The target is a peptidylprolyl isomerase from Chlorophyta.

Target sequence: MIGRANAAEPKGVVDGGVTILVPTSTADSLSPVEKKALSNNRRIQAQNNVPADFPAFVRQGYDIKIMADDYTIDDKGLIYKDFEAGSGAQPVDGEEVTFDYVAYNENGSRIDSSYNKGRPASTRLGINGLIPGFEMGIKSMQVGGRRRIVVSPELGPPVGPSTFFSAKQCEVFDVQLRAVRQCRRRQVAMFSDVVCE

Starting binder: GLSPEQKKERDKMWAEVEKLYDEYDEAEQKYLKAVADEAKNAPKLEKEMFAADDAYNKLNKAFFAKFPGSAIFKDQ

Predicted structure:
Amino acid sequence: MIGRANAAEPKGVVDGGVTILVPTSTADSLSPVEKKALSNNRRIQAQNNVPADFPAFVRQGYDIKIMADDYTIDDKGLIYKDFEAGSGAQPVDGEEVTFDYVAYNENGSRIDSSYNKGRPASTRLGINGLIPGFEMGIKSMQVGGRRRIVVSPELGPPVGPSTFFSAKQCEVFDVQLRAVRQCRRRQVAMFSDVVCE
Amino acid sequence: GLSPEQKKERDKMWAEVEKLYDEYDEAEQKYLKAVADEAKNAPKLEKEMFAADDAYNKLNKAFFAKFPGSAIFKDQ
């Protein structure tokens, strides 16, 4: 079943977590406890003024139903929706991407944003600088594209003090890809560096 | 770059954020169990859950205001 993170039974792991993407109509078949969890999530999201089509999160322990319509899940478990496809270049490893983003937790609290810094973020792809799910999400965008990415914990960074992605919940990123620049190594006297244009 | 002193301060604050998330998660689990059990104290547990969420949300937002970019960039 293309489009699901894991609809089958969990296998052989200590945490046993299952993340699945389901349509919003699934609300009608939820258990009473799950319906209350959904109601709580949506209530808090409304208080946080989440953007349109924000996914709902029904969490029971390590298992989570991500409830959203017209989202895609790929074969690595990345969940996303394109709001604008873009028409420009698509980035590859070695290239520099420039982008704006807003990060949210499962309850729709805005936790981080390039807009608060007053300028877009930039980084080179393929240098292990971005969390895996975010990098995966950008790599299939085109310049001018606008995409929402839902990153489950297994696509986040390793748990530890060097990372500030929650080990226990998904995070949501609204990303706008502004530019892609090609990079090359340049020799200047006895030094070399990377120049992106 | 953060100085070593700034990284120590950041890591201490993040540990506090994680503690508040754990408290929220525990409060939510207690509330949902009370709903499943039809327990009389479910409304009280609901209030405690929202209070824990407010505390978590406040510190979490403060963290990322102080350390922007930390949600997407790995640290060294």

All structures and binding effects here are model predictions, not experimental findings.

## Step 1: Leu32Phe

Leu32, in the binder's first helix, packs against the target's helical Val33, Lys36 and Ala37. Does binding get worse or better with Leu32Phe?

Prediction: Worse, most likely. Phenylalanine keeps the target's Val33 and Ala37 but loses Lys36, and binder Asn57 loses its hydrogen bond to target Ser109. A flat ring probably fits this surface less well than branched leucine. The starting design remains the template for further edits.

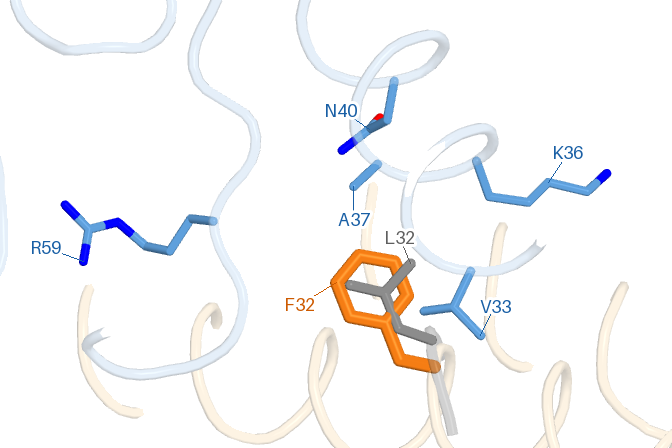
Leu32Phe near target Val33, Lys36 and Ala37, with the old side chain gray, the new one orange and target residues blue. Each close-up shows one of several predicted models, with close polar atoms joined by dashes; a bond that most other predictions lack is treated as absent in the text.

## Step 2: Arg10Met and Ala36Trp

In the first helix, Arg10 rests on the target's Phe164 and Ala36 grazes its Val33. Suppose Arg10Met and Ala36Trp were introduced. What would happen to binding?

Prediction: It would probably weaken. Methionine keeps the contact with target Phe164 and tryptophan packs on target Val33, so the contacts don't explain the drop. Neither edit stays.

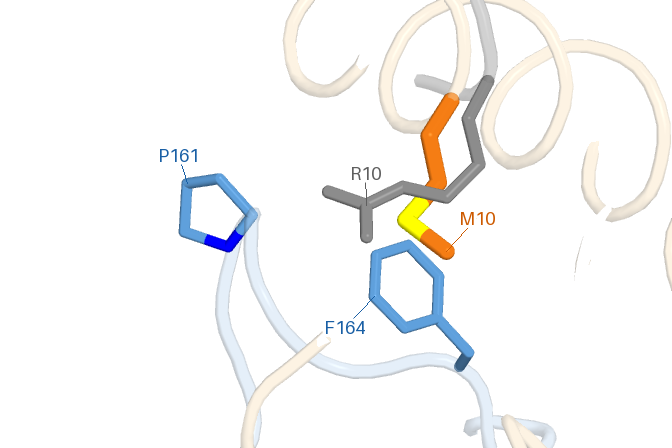
Arg10Met beside target Pro161 and Phe164.

## Step 3: Glu46Arg and Gly69Pro

Glu46, in the second helix, forms a salt bridge with target Arg43. Gly69, in the binder's tail loop, hydrogen-bonds through its backbone to target Asp112. Do Glu46Arg and Gly69Pro push affinity up or down?

Prediction: Down, sharply. The variant cannot be placed reliably on the target. Either edit could be responsible: arginine swaps attraction for like charges, while proline restricts the backbone and has no amide hydrogen to donate. Both are dropped.

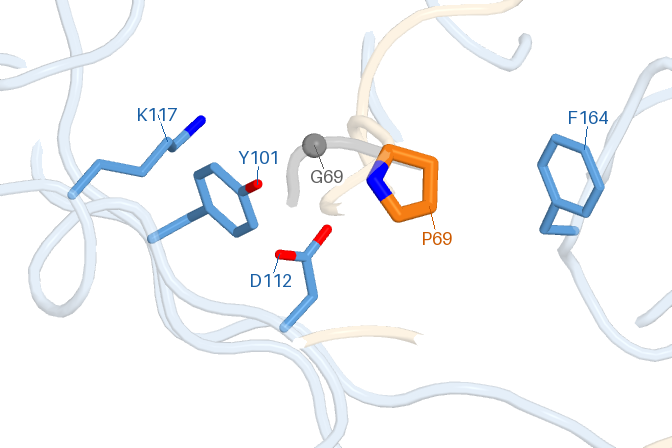
Gly69Pro, laid onto the earlier design's pose, near target Tyr101, Asp112, Lys117 and Phe164.

## Step 4: Phe50Trp

Phe50, in the second helix, lies against the target's helical Arg43 and Ile44. Is Phe50Trp likely to strengthen binding?

Prediction: No, it is probably neutral. The larger ring also reaches target Asn40, while binder Tyr24 loses a hydrogen bond to target Asn107. There seems to be room for extra bulk but no reward, and the template stands.

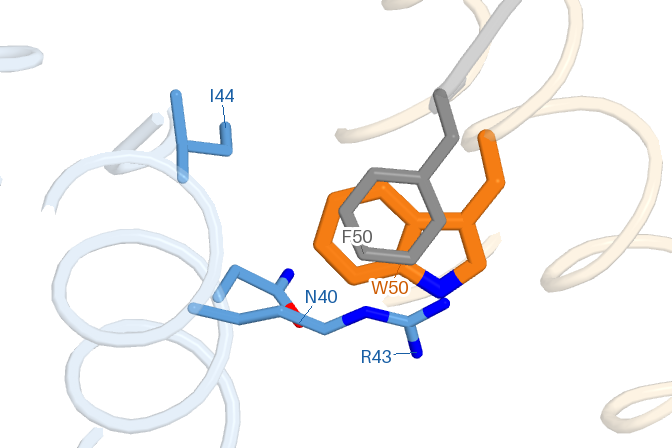
Phe50Trp against target Asn40, Arg43 and Ile44.

## Step 5: Asp75Phe

Asp75, near the tail's end, touches target Ser162 and shares a backbone hydrogen bond with it. Does Asp75Phe improve binding, or is it a liability?

Prediction: Neither. The backbone bond survives, and the ring packs on target Phe164 instead. The side chain may matter little here, and the edit is not kept.

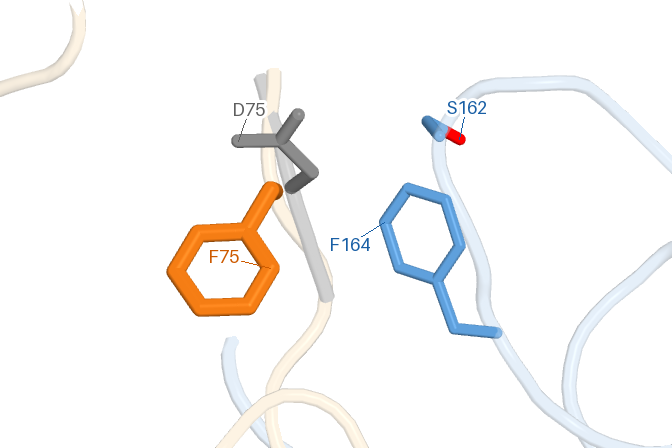
Asp75Phe beside target Ser162 and Phe164.

## Step 6: Asp53Tyr and Ile72Leu

Asp53, in the second helix, touches target Ile44. In the tail, Ile72 sits in a hydrophobic pocket of target Phe99, Tyr101, Leu130, Phe134 and Phe173, its backbone bonded to target Ile131. Does binding get worse or better with Asp53Tyr and Ile72Leu?

Prediction: Better, most likely. Leucine keeps the same pocket contacts. Tyrosine packs on the target's Ile44 and Asn107 and hydrogen-bonds to its Asn48, plausibly suiting a partly greasy, partly polar patch better than a short acid. The edits came together, so this step cannot divide the credit. Both enter the template.

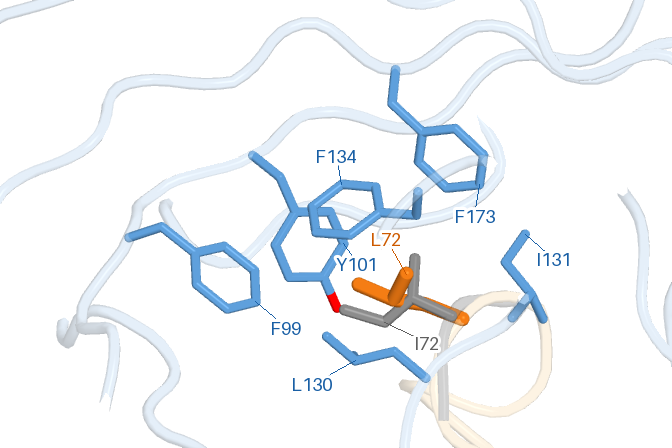
Ile72Leu among target Phe99, Tyr101, Leu130, Ile131, Phe134 and Phe173.

## Step 7: Asp25Glu and Ala36Pro

In the first helix, Asp25 now forms a salt bridge with target Lys168, and Ala36 brushes target Val33. Suppose we introduce Asp25Glu and Ala36Pro. What happens to binding?

Prediction: Probably little change. Glutamate preserves the charge and the bridge. Proline makes no lasting contact, and may be tolerated because it sits late in the helix. Neither is kept.

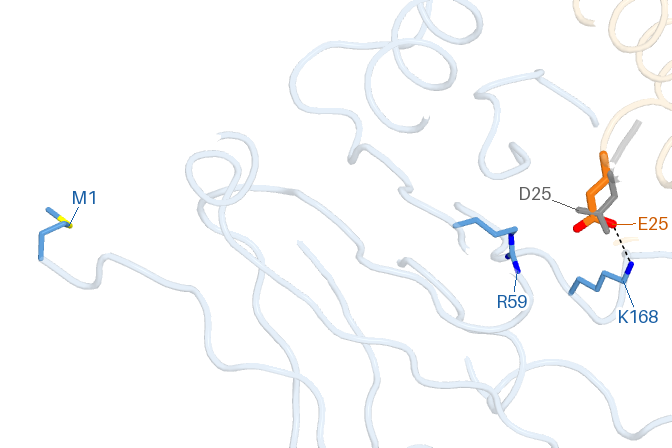
Asp25Glu with target Met1, Arg59 and Lys168.

## Step 8: Phe64Met

Phe64, late in the second helix, packs on Ile111 in a target strand. Does Phe64Met push affinity up or down?

Prediction: Up. Methionine touches both Ile111 and Phe164 of the target. Binder Trp14 gains the target's Gly160 and Pro161, and binder Arg10 shifts onto that proline, although the Asp25 salt bridge goes. A flexible hydrophobic chain may let the helices settle better against this target loop. Met64 joins the template.

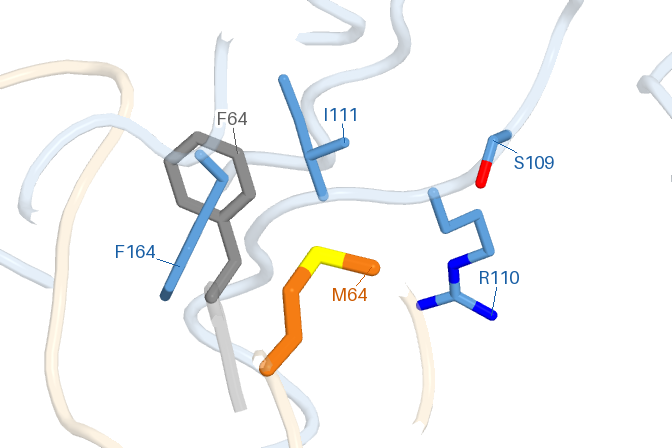
Phe64Met near target Ser109, Arg110, Ile111 and Phe164.

## Step 9: Phe50Tyr and Lys74Leu

Phe50 now packs on target Asn40, Arg43 and Ile44. Lys74, in the tail, lies along target Asn128 to Pro132, hydrogen-bonding to Asn128 and, backbone to backbone, to Gly129. Are Phe50Tyr and Lys74Leu likely to strengthen binding?

Prediction: No, they are probably neutral. Tyrosine hydrogen-bonds to target Asn40. Leucine loses target Asn128 and Pro132 but keeps the backbone bond, which may matter more. The template is unchanged.

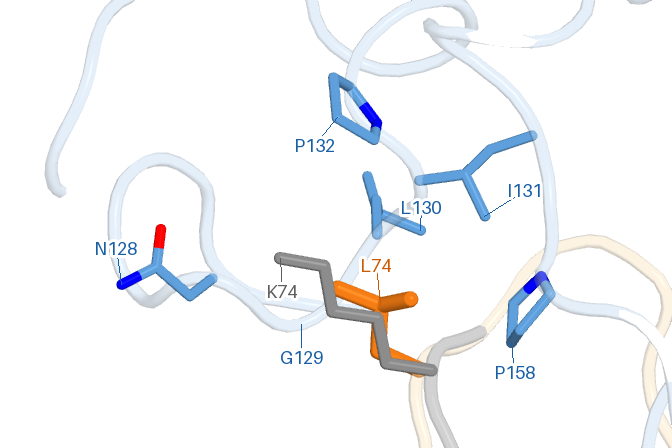
Lys74Leu along target Asn128 to Pro132.

## Step 10: Met64Phe and Ser70Thr

Met64 touches target Ile111 and Phe164. The tail's Ser70 hydrogen-bonds to target Asp112 and, through the backbone, to target Ser162. Do Met64Phe and Ser70Thr improve binding, or are they a liability?

Prediction: A liability. Threonine packs on target Phe164 but loses both hydrogen bonds, and the loop contacts gained in step 8 disappear. Restoring phenylalanine could explain the drop alone, so threonine's share is unclear. Both are dropped.

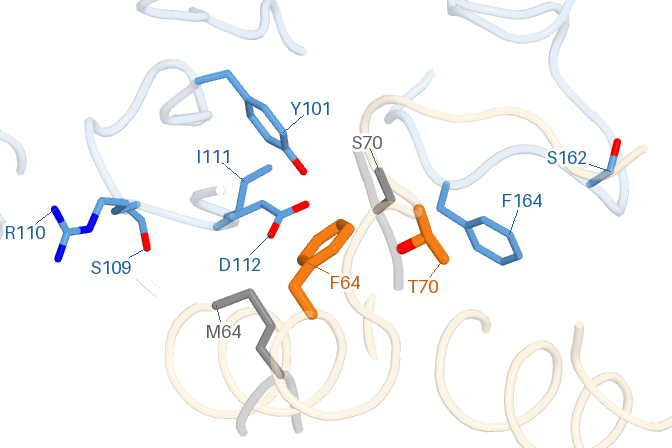
Ser70Thr and Met64Phe near target Ile111, Asp112, Ser162 and Phe164.

## Step 11: Trp14Phe and Met64Phe

Trp14, in the first helix, covers the target's Gly160, Pro161, Phe164, Phe165 and Ser166. Met64 touches its Ile111 and Phe164. Does binding get worse or better with Trp14Phe and Met64Phe?

Prediction: Worse, most likely. Phe64 keeps methionine's partners this time, but Phe14 reaches only target Phe164 and Phe165. The smaller ring may cover too little of the loop, though the reversal at 64 clouds that reading. Neither stays.

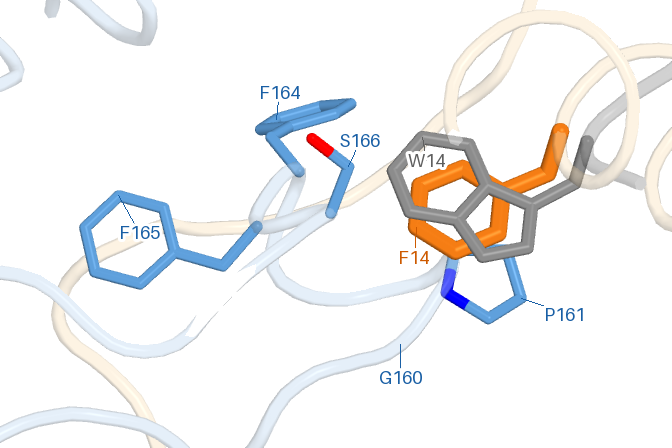
Trp14Phe against target Gly160, Pro161, Phe164, Phe165 and Ser166.

## Step 12: Phe50Tyr

Phe50 rests on the target's Asn40, Arg43 and Ile44. Suppose Phe50Tyr were introduced alone. What would happen to binding?

Prediction: Probably very little. The hydrogen bond to target Asn40 forms again, perhaps only replacing bonds to water. Every aromatic tried here fares alike, and the template keeps phenylalanine.

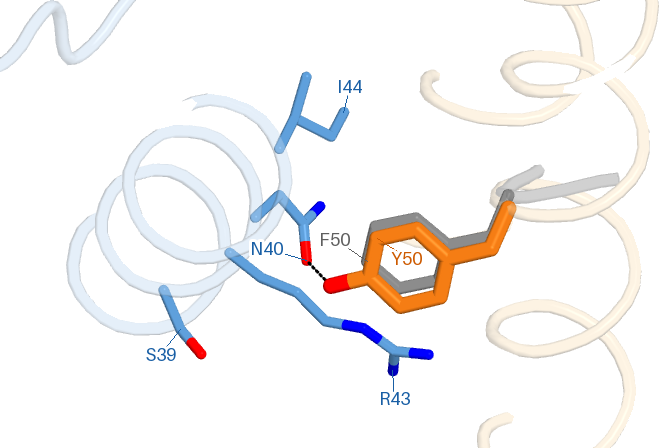
Phe50Tyr beside target Ser39, Asn40, Arg43 and Ile44.

## Step 13: Tyr56His and Lys61Ile

In the second helix, Tyr56 now only grazes target Ser166, and Lys61 skims target Asn48 and Ser109. Do Tyr56His and Lys61Ile push affinity up or down?

Prediction: Neither direction, it seems. Histidine stays just as marginal and isoleucine finds no steady partner. These positions probably contribute little, and the template stands.

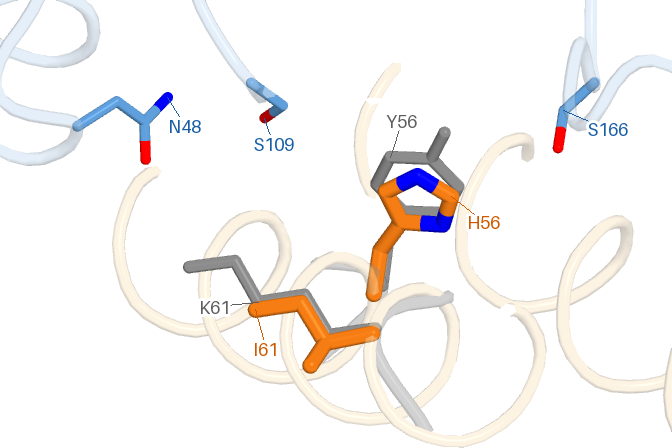
Tyr56His and Lys61Ile near target Asn48, Ser109 and Ser166.

## Step 14: Pro68Ser and Lys74Ser

In the tail, Pro68 lightly touches target Pro161 and Phe164, while Lys74 runs along target Asn128 to Pro132. Are Pro68Ser and Lys74Ser likely to strengthen binding?

Prediction: No, probably neutral. Ser68 stays peripheral. Ser74 gives up lysine's packing but hydrogen-bonds to the backbone of target Asn128 and Gly129. As with leucine, the backbone link may be enough. Neither edit is kept.

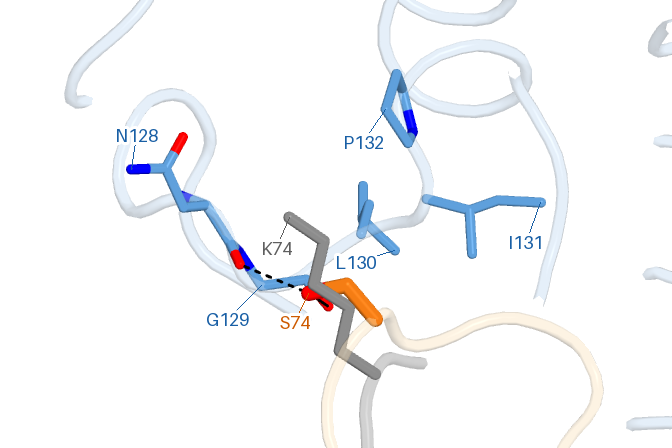
Lys74Ser along target Asn128 to Pro132.

## Step 15: Leu72Ile

Leu72 fills the target's hydrophobic pocket and pairs its backbone with target Ile131. Does going back with Leu72Ile improve binding, or is it a liability?

Prediction: Neither. Isoleucine makes the same contacts, so the pocket appears to accept either shape. This points to Asp53Tyr as the source of step 6's predicted gain, though the template has changed since. Leucine stays.

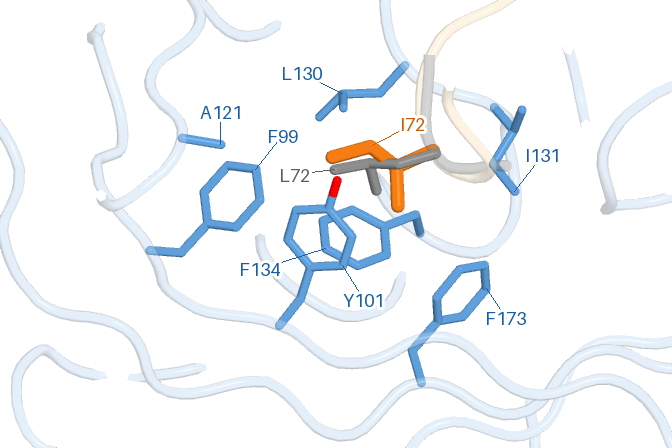
Leu72Ile among target Phe99, Tyr101, Leu130, Ile131, Phe134 and Phe173.

## Step 16: Trp14Tyr and Val17Phe

Trp14 spreads over the target loop from Gly160 to Ser166. Val17, a helical turn away, just reaches target Ser166. Does binding get worse or better with Trp14Tyr and Val17Phe?

Prediction: Much worse. Tyrosine loses the target's Phe165 and Ser166, while Phe17 presses on its Phe164 and Ser166. Binder Phe63 loses target Pro161, and Ser70 loses its bond to target Asp112. Less coverage at 14, crowding at 17 or both may unsettle the fit. Both edits are dropped.

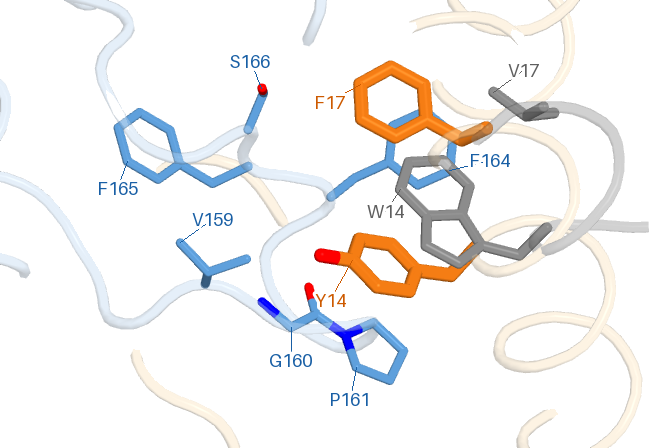
Trp14Tyr and Val17Phe against the target loop from Val159 to Ser166.

## Step 17: Val35Ile and Phe63Trp

Val35, in the first helix, packs on target Val33 and Lys36. Phe63, in the second, packs on target Pro161 and Phe164. Suppose Val35Ile and Phe63Trp were introduced. What would happen to binding?

Prediction: It would probably weaken greatly. Isoleucine keeps only target Lys36, tryptophan finds no steady contact, and binder Arg10, Trp14 and Tyr21 each lose a loop contact. The bigger ring may not fit, though neither edit is tested alone. The template stands.

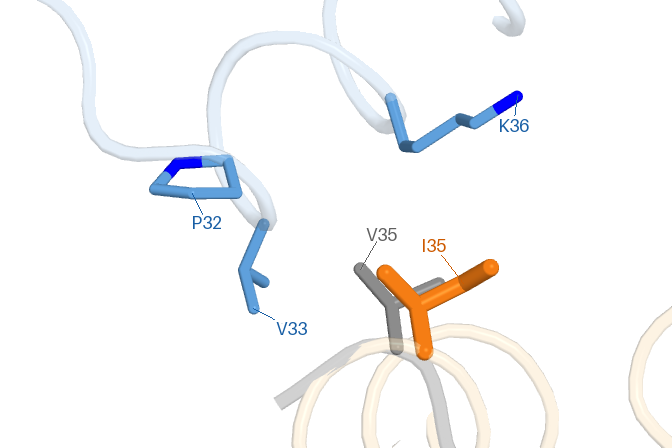
Val35Ile beside target Pro32, Val33 and Lys36.

## Step 18: Ala36Arg and Ala71Glu

Ala36 grazes target Val33. In the tail, Ala71 packs on target Ile111 and hydrogen-bonds through its backbone to target Asp112. Do Ala36Arg and Ala71Glu push affinity up or down?

Prediction: Far down. Arginine packs on target Val33, but glutamate loses both of alanine's interactions, and binder Leu72 loses target Leu130. An acid beside target Asp112 plausibly dislodges the tail, although arginine could contribute. Neither is kept.

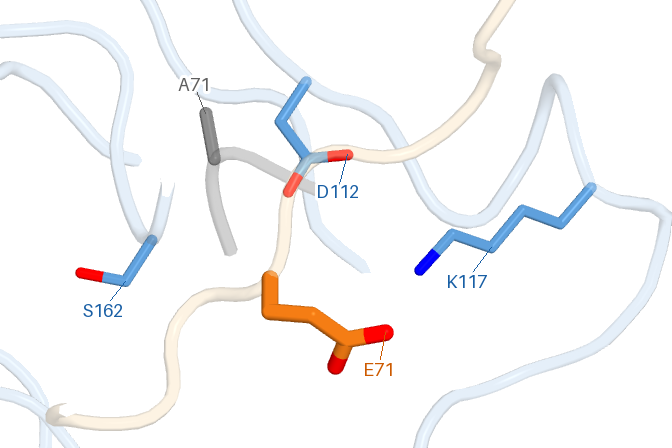
Ala71Glu, with the old binder laid onto the new pose, near target Asp112, Lys117 and Ser162.

## What this target wants

The best design is the template from step 8, carrying Asp53Tyr, Phe64Met and Ile72Leu. It is predicted to bind far better than the start, with a confidently modelled interface.

Final binder: GLSPEQKKERDKMWAEVEKLYDEYDEAEQKYLKAVADEAKNAPKLEKEMFAAYDAYNKLNKAFMAKFPGSALFKDQ

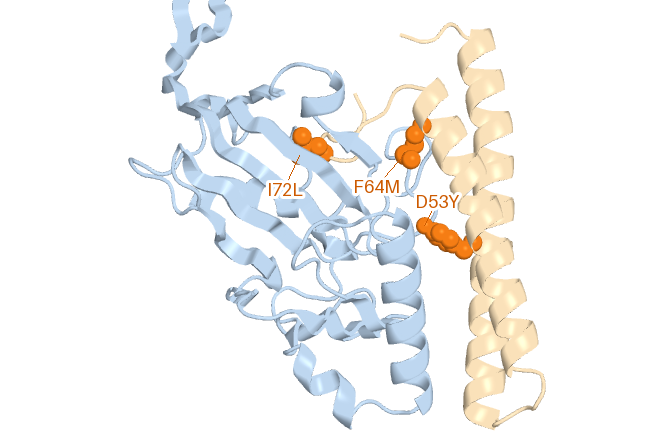
The final complex, with the target pale blue, the binder pale orange and side chains that differ from the start as orange spheres.

The predictions favor a tail that puts leucine or isoleucine at 72 into the target's hydrophobic pocket, with Phe73 on target Thr123 and Leu130. Small Ser70 and Ala71 hold onto target Asp112. At 74 and 75, backbone bonds appear to matter more than side chains.

Around the target's Phe164 loop, they favor broad Trp14, Phe63 and flexible Met64. Along the target's helix, they favor aliphatic Leu32, an aromatic at 50, and Tyr53, which both packs and hydrogen-bonds.

They disfavor phenylalanine at 32 or 64. Judging only from paired edits, they also caution against a smaller ring at 14, more bulk at 17 or 63, arginine at 46 facing target Arg43, proline at 69 and an acid at 71.